# Shaping a nanobody against a Spy/CpxP chaperone

The starting design is a 125-residue nanobody aimed at a largely helical Spy/CpxP family protein refolding chaperone from Paraburkholderia, or possibly one domain of it. All structures and binding outcomes here are computed rather than measured.

Target: MKELHAELKITPAEEDQWAKVADVMRNHAKTVDDLIQRRHDNAQQQNAVENLQSWNEIARANAEGSKAMLDAFSALYTSMPDSQKKLADAAFRPTEAHTK

Starting nanobody: QVQLVESGGGVVQTGDSLMLSCTVSGHFLFLPRMGWFRQTPRKQREFVAAISDEGDLTIYGNSVKGRFTVSRDNAKNMVYLRMNSLKPEDTAVYFCAVIDPSVVDVDDPDGYDYWGQGTQVTVSS

Modelled complex:
Amino acid sequence: MKELHAELKITPAEEDQWAKVADVMRNHAKTVDDLIQRRHDNAQQQNAVENLQSWNEIARANAEGSKAMLDAFSALYTSMPDSQKKLADAAFRPTEAHTK
Amino acid sequence: QVQLVESGGGVVQTGDSLMLSCTVSGHFLFLPRMGWFRQTPRKQREFVAAISDEGDLTIYGNSVKGRFTVSRDNAKNMVYLRMNSLKPEDTAVYFCAVIDPSVVDVDDPDGYDYWGQGTQVTVSS
């Protein structure tokens, strides 16, 4: 989060909206991390239905978190000047990792 | 370009402690979850530990639980593995890796996007 804040060159006027984006990102990450830990801890005790339920819980959490991040970030992005939007567009571009 | 560089490996005695470091560089949209794996020449990569983006959640493999501690210092872009009470069976090449955001099973090496080159840890009996 500190790195993205710097990369986007968040201004003092934008800090309140940035704080909402950061909170959404942290809450989403914590929710998913807790579910991943529970899945790991229960892996040897789950039957097939329970396994699918765990998968579904994580998928749902990711979908809800993505929506929340989109909403919060869209509000911030709309208020950005064009030069800052270009920084944001570059930061969100996919990396080489997906070509492997 | 993402790069991961492990360091701190070496030769130690049974019962010793050792701390491995992983320097994480590159552009990440979000601060990544990280994992540690280890490998011997004849075995599959074994899950050692995983750590959340802020370091507040950690997960350990059964063979190292209670002996190893994973931590991170995001200001320095470092991830650490402190290994206490080392045993000869801990001898391996240790790798740090970035967890793909879509991963649900942290102990599956196929879910990791970027790997370091590894650092050798050898524990003498």

Numbering is sequential along each chain. In CDR1, Leu29 rests against target Leu4 and Phe92, and Arg33 forms a salt bridge with target Asp33. CDR2 lies along target Asp33 to His40. In CDR3, Val104 meets target Arg39, Trp55 and Ile58, while Asp105 pairs with that arginine.

Each candidate modifies the parent, the best design so far. Residues belong to the nanobody unless marked as the target's.

## Candidate 1

Problem: Is V103T, in CDR3, predicted to at least match the parent?

Solution: Yes, it surpasses it and becomes the parent. Threonine swaps a methyl for a hydroxyl, but only grazes target Ile36, as valine does, and Ile59 loses contact with that residue. The contacts leave the gain unexplained.

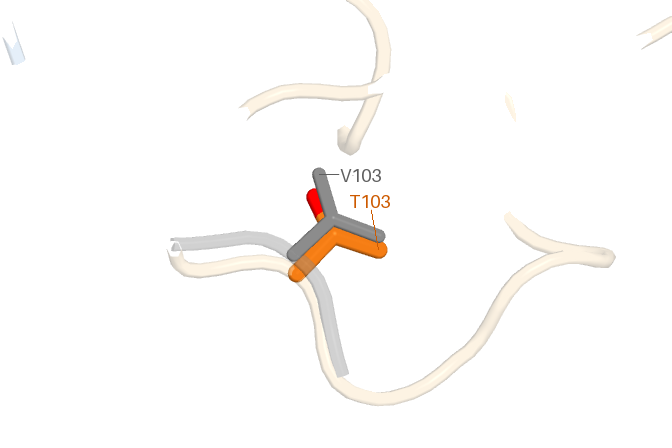
V103T, with the old side chain gray and the new orange; target residues would be blue, but none is close enough to draw. Here and below, any dashes link polar atoms that lie close in one sampled model; the text follows the consensus of the predictions, so the two can differ.

## Candidate 2

Problem: Do L57G in CDR2 and P101L and T103V in CDR3 strengthen or weaken the modelled complex?

Solution: They weaken it greatly, so the parent stays. Glycine removes a side chain lying against target Asp33 and Gln37, while the other two positions have only marginal contacts to lose. No reliable pose emerges, and no single substitution can be blamed.

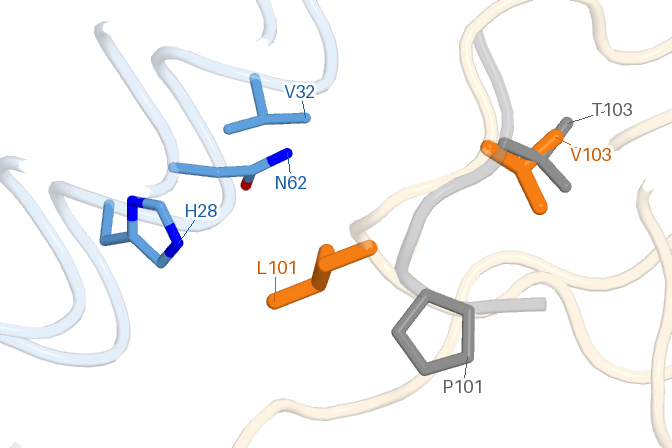
P101L and T103V, with target His28, Val32 and Asn62.

## Candidate 3

Problem: Predict how H27Y in CDR1 and D53W and L57G in CDR2 affect complex formation.

Solution: It is predicted to be favored, and all three carry forward. The pose shifts. Asp53's negative charge near target Asp33 disappears; Trp53 makes a backbone hydrogen bond to that residue and touches target Ala29. Relieved repulsion plausibly helps, though it is not tested alone. Tyr27 gives up histidine's hydrogen bond to target Glu7, and Gly57 only skims target Gln37.

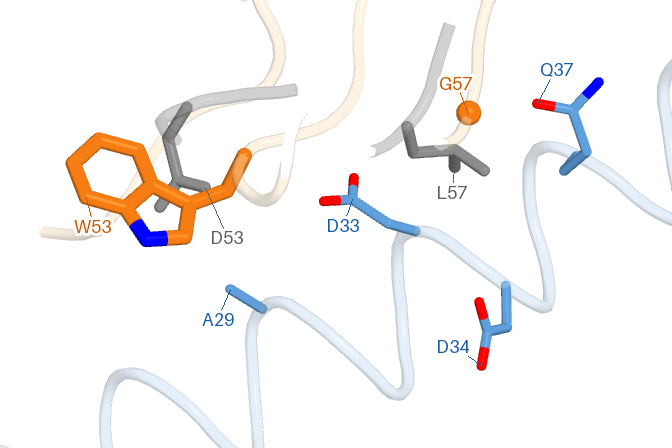
D53W and L57G, with target Ala29, Asp33, Asp34 and Gln37.

## Candidate 4

Problem: Would G26Y in CDR1 and S52Y and W53M in CDR2 disrupt binding?

Solution: Yes, predicted binding suffers badly, and the parent stays. Tyr52 adds hydrogen bonds to target Gln37, and Met53 keeps tryptophan's contacts. But the pose shifts, position 26 loses its backbone bond to target Glu3, and Phe28 leaves the target's first helix. Those losses may outweigh the additions.

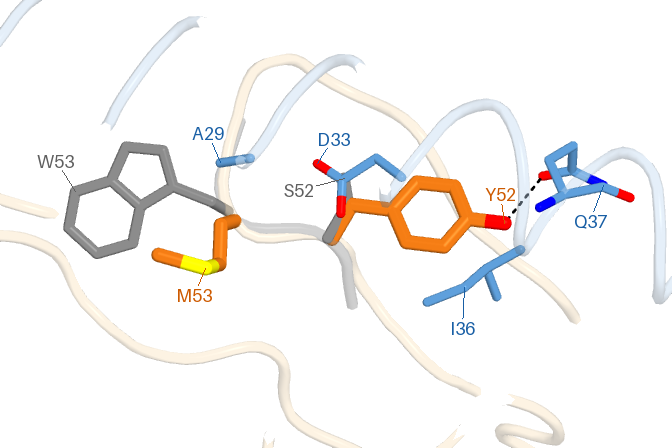
S52Y and W53M, with target Ala29, Asp33, Ile36 and Gln37.

## Candidate 5

Problem: What is P101L alone likely to do to binding?

Solution: It is predicted to enhance it, and is kept. Leucine retains proline's backbone bond to target Asn62 and adds packing against target His28 and Asn62, probably through its longer nonpolar reach. Meanwhile, Tyr27 replaces Phe28 against target Glu3 and Leu4. Candidate 2's result therefore does not mean that leucine is inherently unsuitable here.

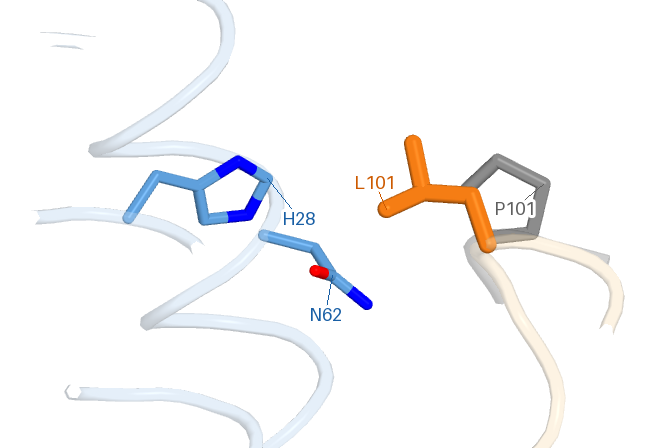
P101L, with target His28 and Asn62.

## Candidate 6

Problem: True or false: S102N, T103V and Y112L, all in CDR3, would outperform the parent.

Solution: False, the two are predicted to roughly tie, so the parent stays. Asn102 hydrogen-bonds to target Asn62, which serine only brushes. Val103 and Leu112 make little contact, and Tyr27 slips off the target's first helix as Phe28 returns. Gains and losses may cancel.

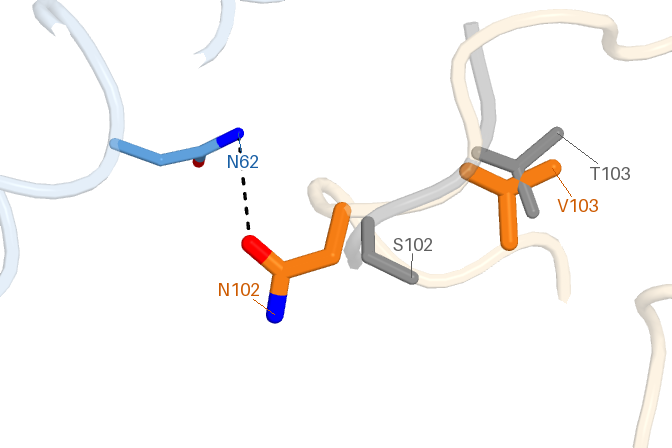
S102N and T103V, with target Asn62.

## Candidate 7

Problem: Do Y27F and F28S in CDR1, with E54P in CDR2, clear the bar set by the parent?

Solution: No, predicted binding falls far short, and they are dropped. Phe27 lacks tyrosine's hydroxyl and loses both the hydrogen bond to target Ala91's backbone and the surrounding packing, a plausible cost. Ser28 remains peripheral. The pose shifts, with Pro54 newly against target Met1, Met25, Arg26 and Ala29.

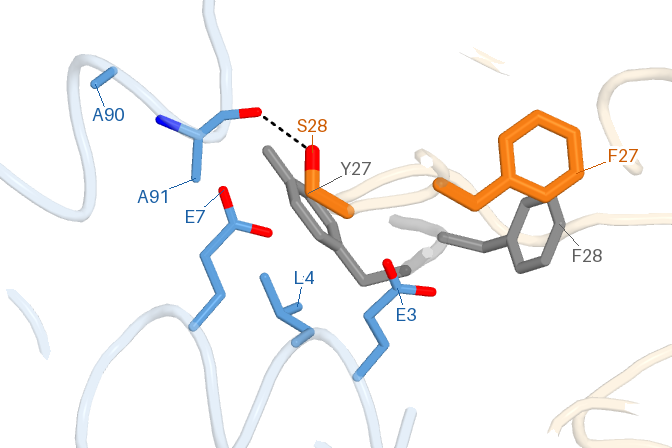
Y27F and F28S, with target Glu3, Leu4, Glu7, Ala90 and Ala91.

## Candidate 8

Problem: Do S102N, Y112L and Y114R, in CDR3, strengthen or weaken the modelled complex?

Solution: They strengthen it, giving a new parent. Asn102 again bonds to target Asn62, and Leu101 moves toward target Ala29 and Val32, a good nonpolar match. Leu112 has no steady contact, and Arg114 gives up tyrosine's hold on target His98. Unlike candidate 6, this one both keeps Thr103 and adds Arg114, so credit cannot be assigned.

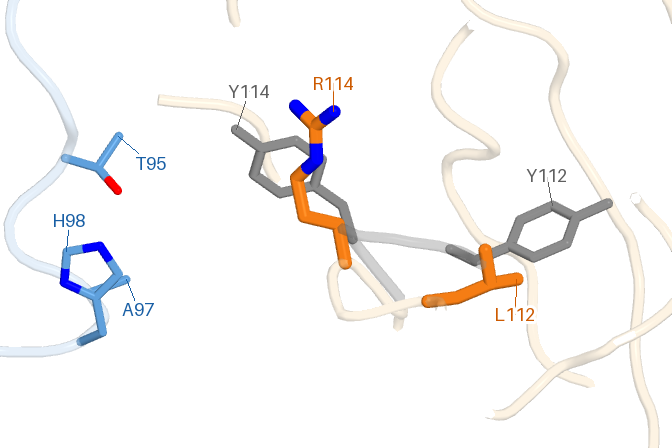
Y114R and Y112L, with target Thr95, Ala97 and His98.

## Candidate 9

Problem: Predict how G26P in CDR1, I59L in CDR2 and N102H in CDR3 affect complex formation.

Solution: It is predicted to be strongly disfavored, and the parent stays. Pro26 and Leu59 keep their predecessors' contacts, but His102 touches target Asn62 without hydrogen bonding. Tyr27 and Trp53 also lose hydrogen bonds, so the cost may be spread across the loops.

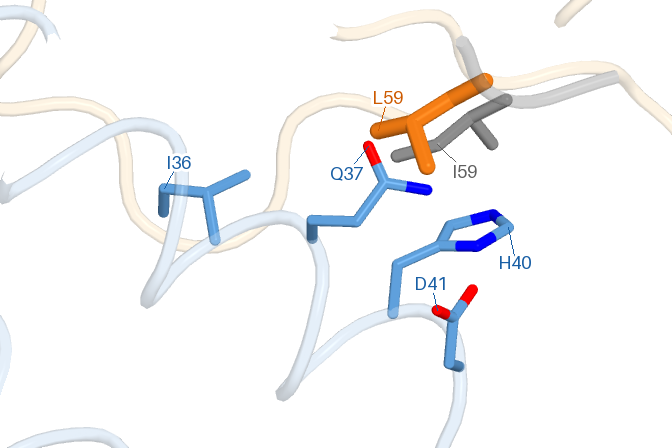
I59L, with target Ile36, Gln37, His40 and Asp41.

## Candidate 10

Problem: Would L31F in CDR1 and T58N and I59L in CDR2 disrupt binding?

Solution: Yes, severely in the prediction, so none is kept. Phe31 adds target Met1 to leucine's partners, target Met25 and Arg26, and Leu59 holds its contacts. However, position 58 loses its backbone bond to target Gln37, and Trp53 its bond to target Asp33, suggesting a less well seated CDR2.

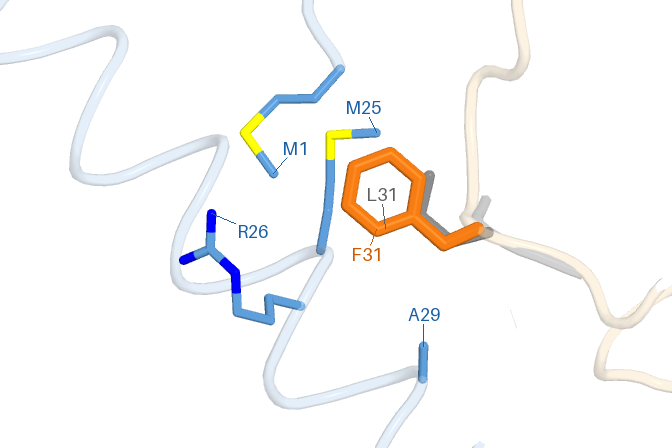
L31F, with target Met1, Met25, Arg26 and Ala29.

## Candidate 11

Problem: What are L29F and F30P in CDR1, with D105Q in CDR3, likely to do to binding?

Solution: They are predicted to diminish it sharply, and are discarded. The bulkier Phe29 leaves target Leu4 and Phe92 for target Met25, His28 and Met69. Pro30 loses target Met69, and neutral Gln105 cannot keep the salt bridge to target Arg39. Any of these could matter.

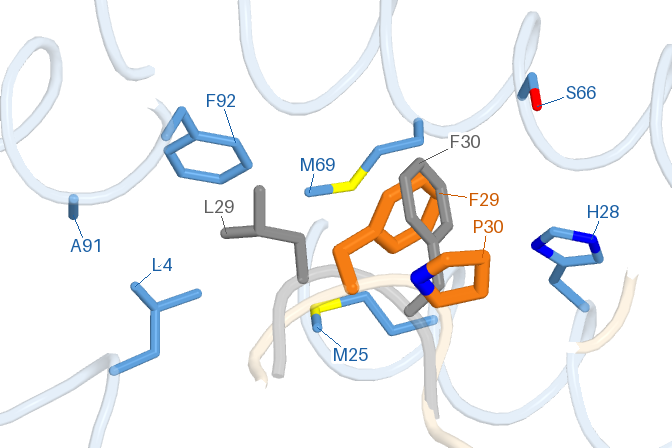
L29F and F30P, with target Leu4, Met25, His28, Ser66, Met69, Ala91 and Phe92.

## Candidate 12

Problem: True or false: F30H, in CDR1, would outperform the parent.

Solution: False, it is predicted to do far worse, and Phe30 stays. Phenylalanine nestles against target His28 and Met69, whereas histidine merely brushes target Met25. This single change suggests that the site wants a large hydrophobic ring, which a smaller, polar one cannot replace.

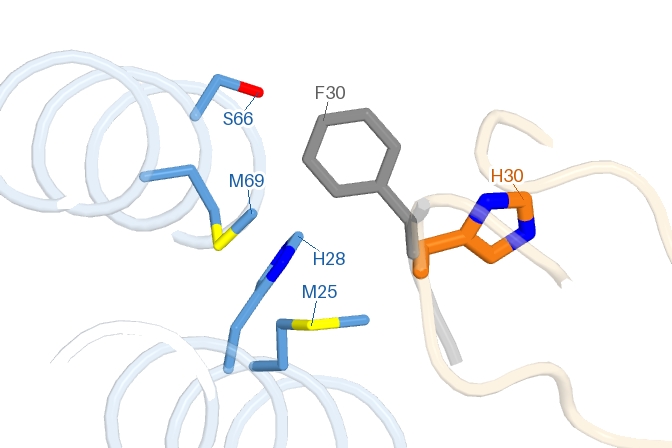
F30H, with target Met25, His28, Ser66 and Met69.

## Candidate 13

Problem: Is R33E, in CDR1, predicted to at least match the parent?

Solution: No, it falls far short, and Arg33 stays. Arginine pairs with target Asp33, hydrogen-bonds to its backbone and lies against target Ile36. With glutamate, no dependable pose is found, probably because attraction turns into repulsion.

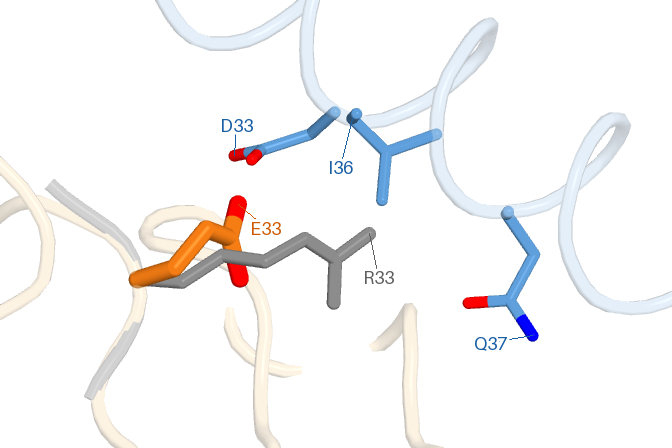
R33E laid onto the parent's pose, with target Asp33, Ile36 and Gln37.

## Candidate 14

Problem: Do F28Y and L31W in CDR1, with I59Y in CDR2, strengthen or weaken the modelled complex?

Solution: They weaken it greatly, and the parent stays. Tyr28 takes over target Glu3 and Leu4 as Tyr27 loses them. Trp31, perhaps too bulky, gives up leucine's packing against target Met25 and Arg26. Tyr59 keeps isoleucine's partners.

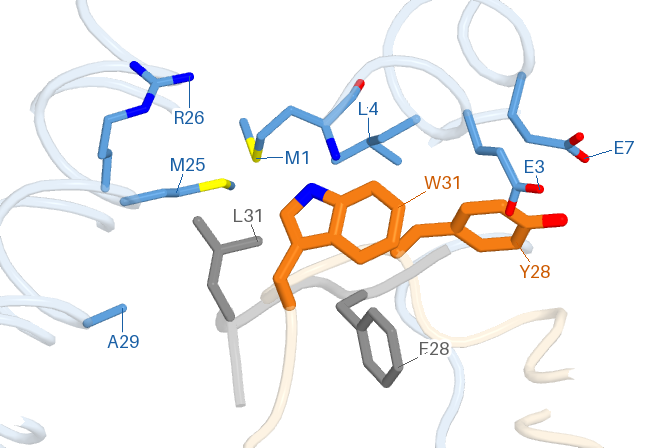
L31W and F28Y, with target Met1, Glu3, Leu4, Glu7, Met25, Arg26 and Ala29.

## Candidate 15

Problem: Predict how F28L and L29H in CDR1 and S52G in CDR2 affect complex formation.

Solution: It is predicted to be strongly disfavored, so the parent stays. No trustworthy pose emerges. Phe28 has little contact to lose, but histidine may poorly suit Leu29's nonpolar site at target Leu4 and Phe92, and glycine removes a side chain touching target Asp33.

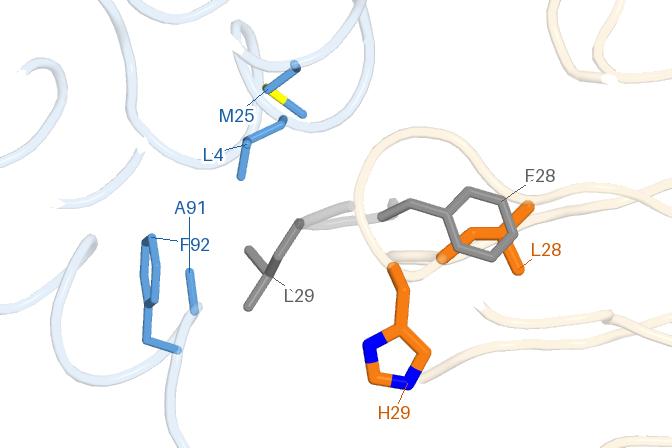
L29H and F28L laid onto the parent's pose, with target Leu4, Met25, Ala91 and Phe92.

## Candidate 16

Problem: Would G57T in CDR2 and N102Y and V106W in CDR3 disrupt binding?

Solution: Yes, predicted binding drops steeply, and the parent stays. All three larger side chains gain contacts: Thr57 with target Gln37, Tyr102 with target His28 and Ser66, and Trp106 with target Asp33 and Ile36. Yet the side-chain bond to target Asn62 disappears, and Tyr27, Leu29 and Phe30 each lose a contact. The added bulk may unseat CDR1.

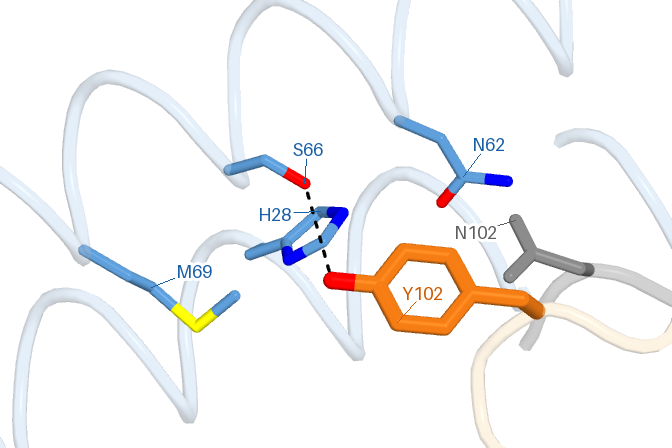
N102Y, with target His28, Asn62, Ser66 and Met69.

## The resulting design

Candidate 8 is the best overall, with a confidently modelled interface and far better predicted binding than the start. It carries H27Y, D53W, L57G, P101L, S102N, V103T, Y112L and Y114R.

Final nanobody: QVQLVESGGGVVQTGDSLMLSCTVSGYFLFLPRMGWFRQTPRKQREFVAAISWEGDGTIYGNSVKGRFTVSRDNAKNMVYLRMNSLKPEDTAVYFCAVIDLNTVDVDDPDGLDRWGQGTQVTVSS

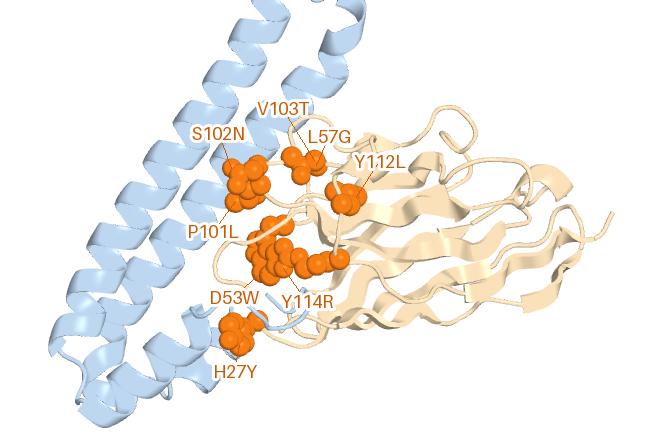
The final complex, with the target pale blue, the nanobody pale orange and side chains that differ from the start as orange spheres.

## What this target wants

Single substitutions give the clearest evidence. The predictions favor positive Arg33 facing target Asp33, hydrophobic Phe30 against target His28 and Met69, and Leu101 near target His28, Ala29 and Val32. They also favor Thr103, for unclear reasons.

Combined substitutions suggest keeping Tyr27 for its bond to target Ala91, medium-sized nonpolar leucines at 29 and 31, an uncharged residue at 53, Asn102 for target Asn62, and negative Asp105 for target Arg39. Thr58, Ile59 and Val104 add further contacts to the modelled interface.

The predictions argue against negative charge near target Asp33, polar side chains at 29 and 30, and bulk that adds local contacts at the expense of CDR1's grip.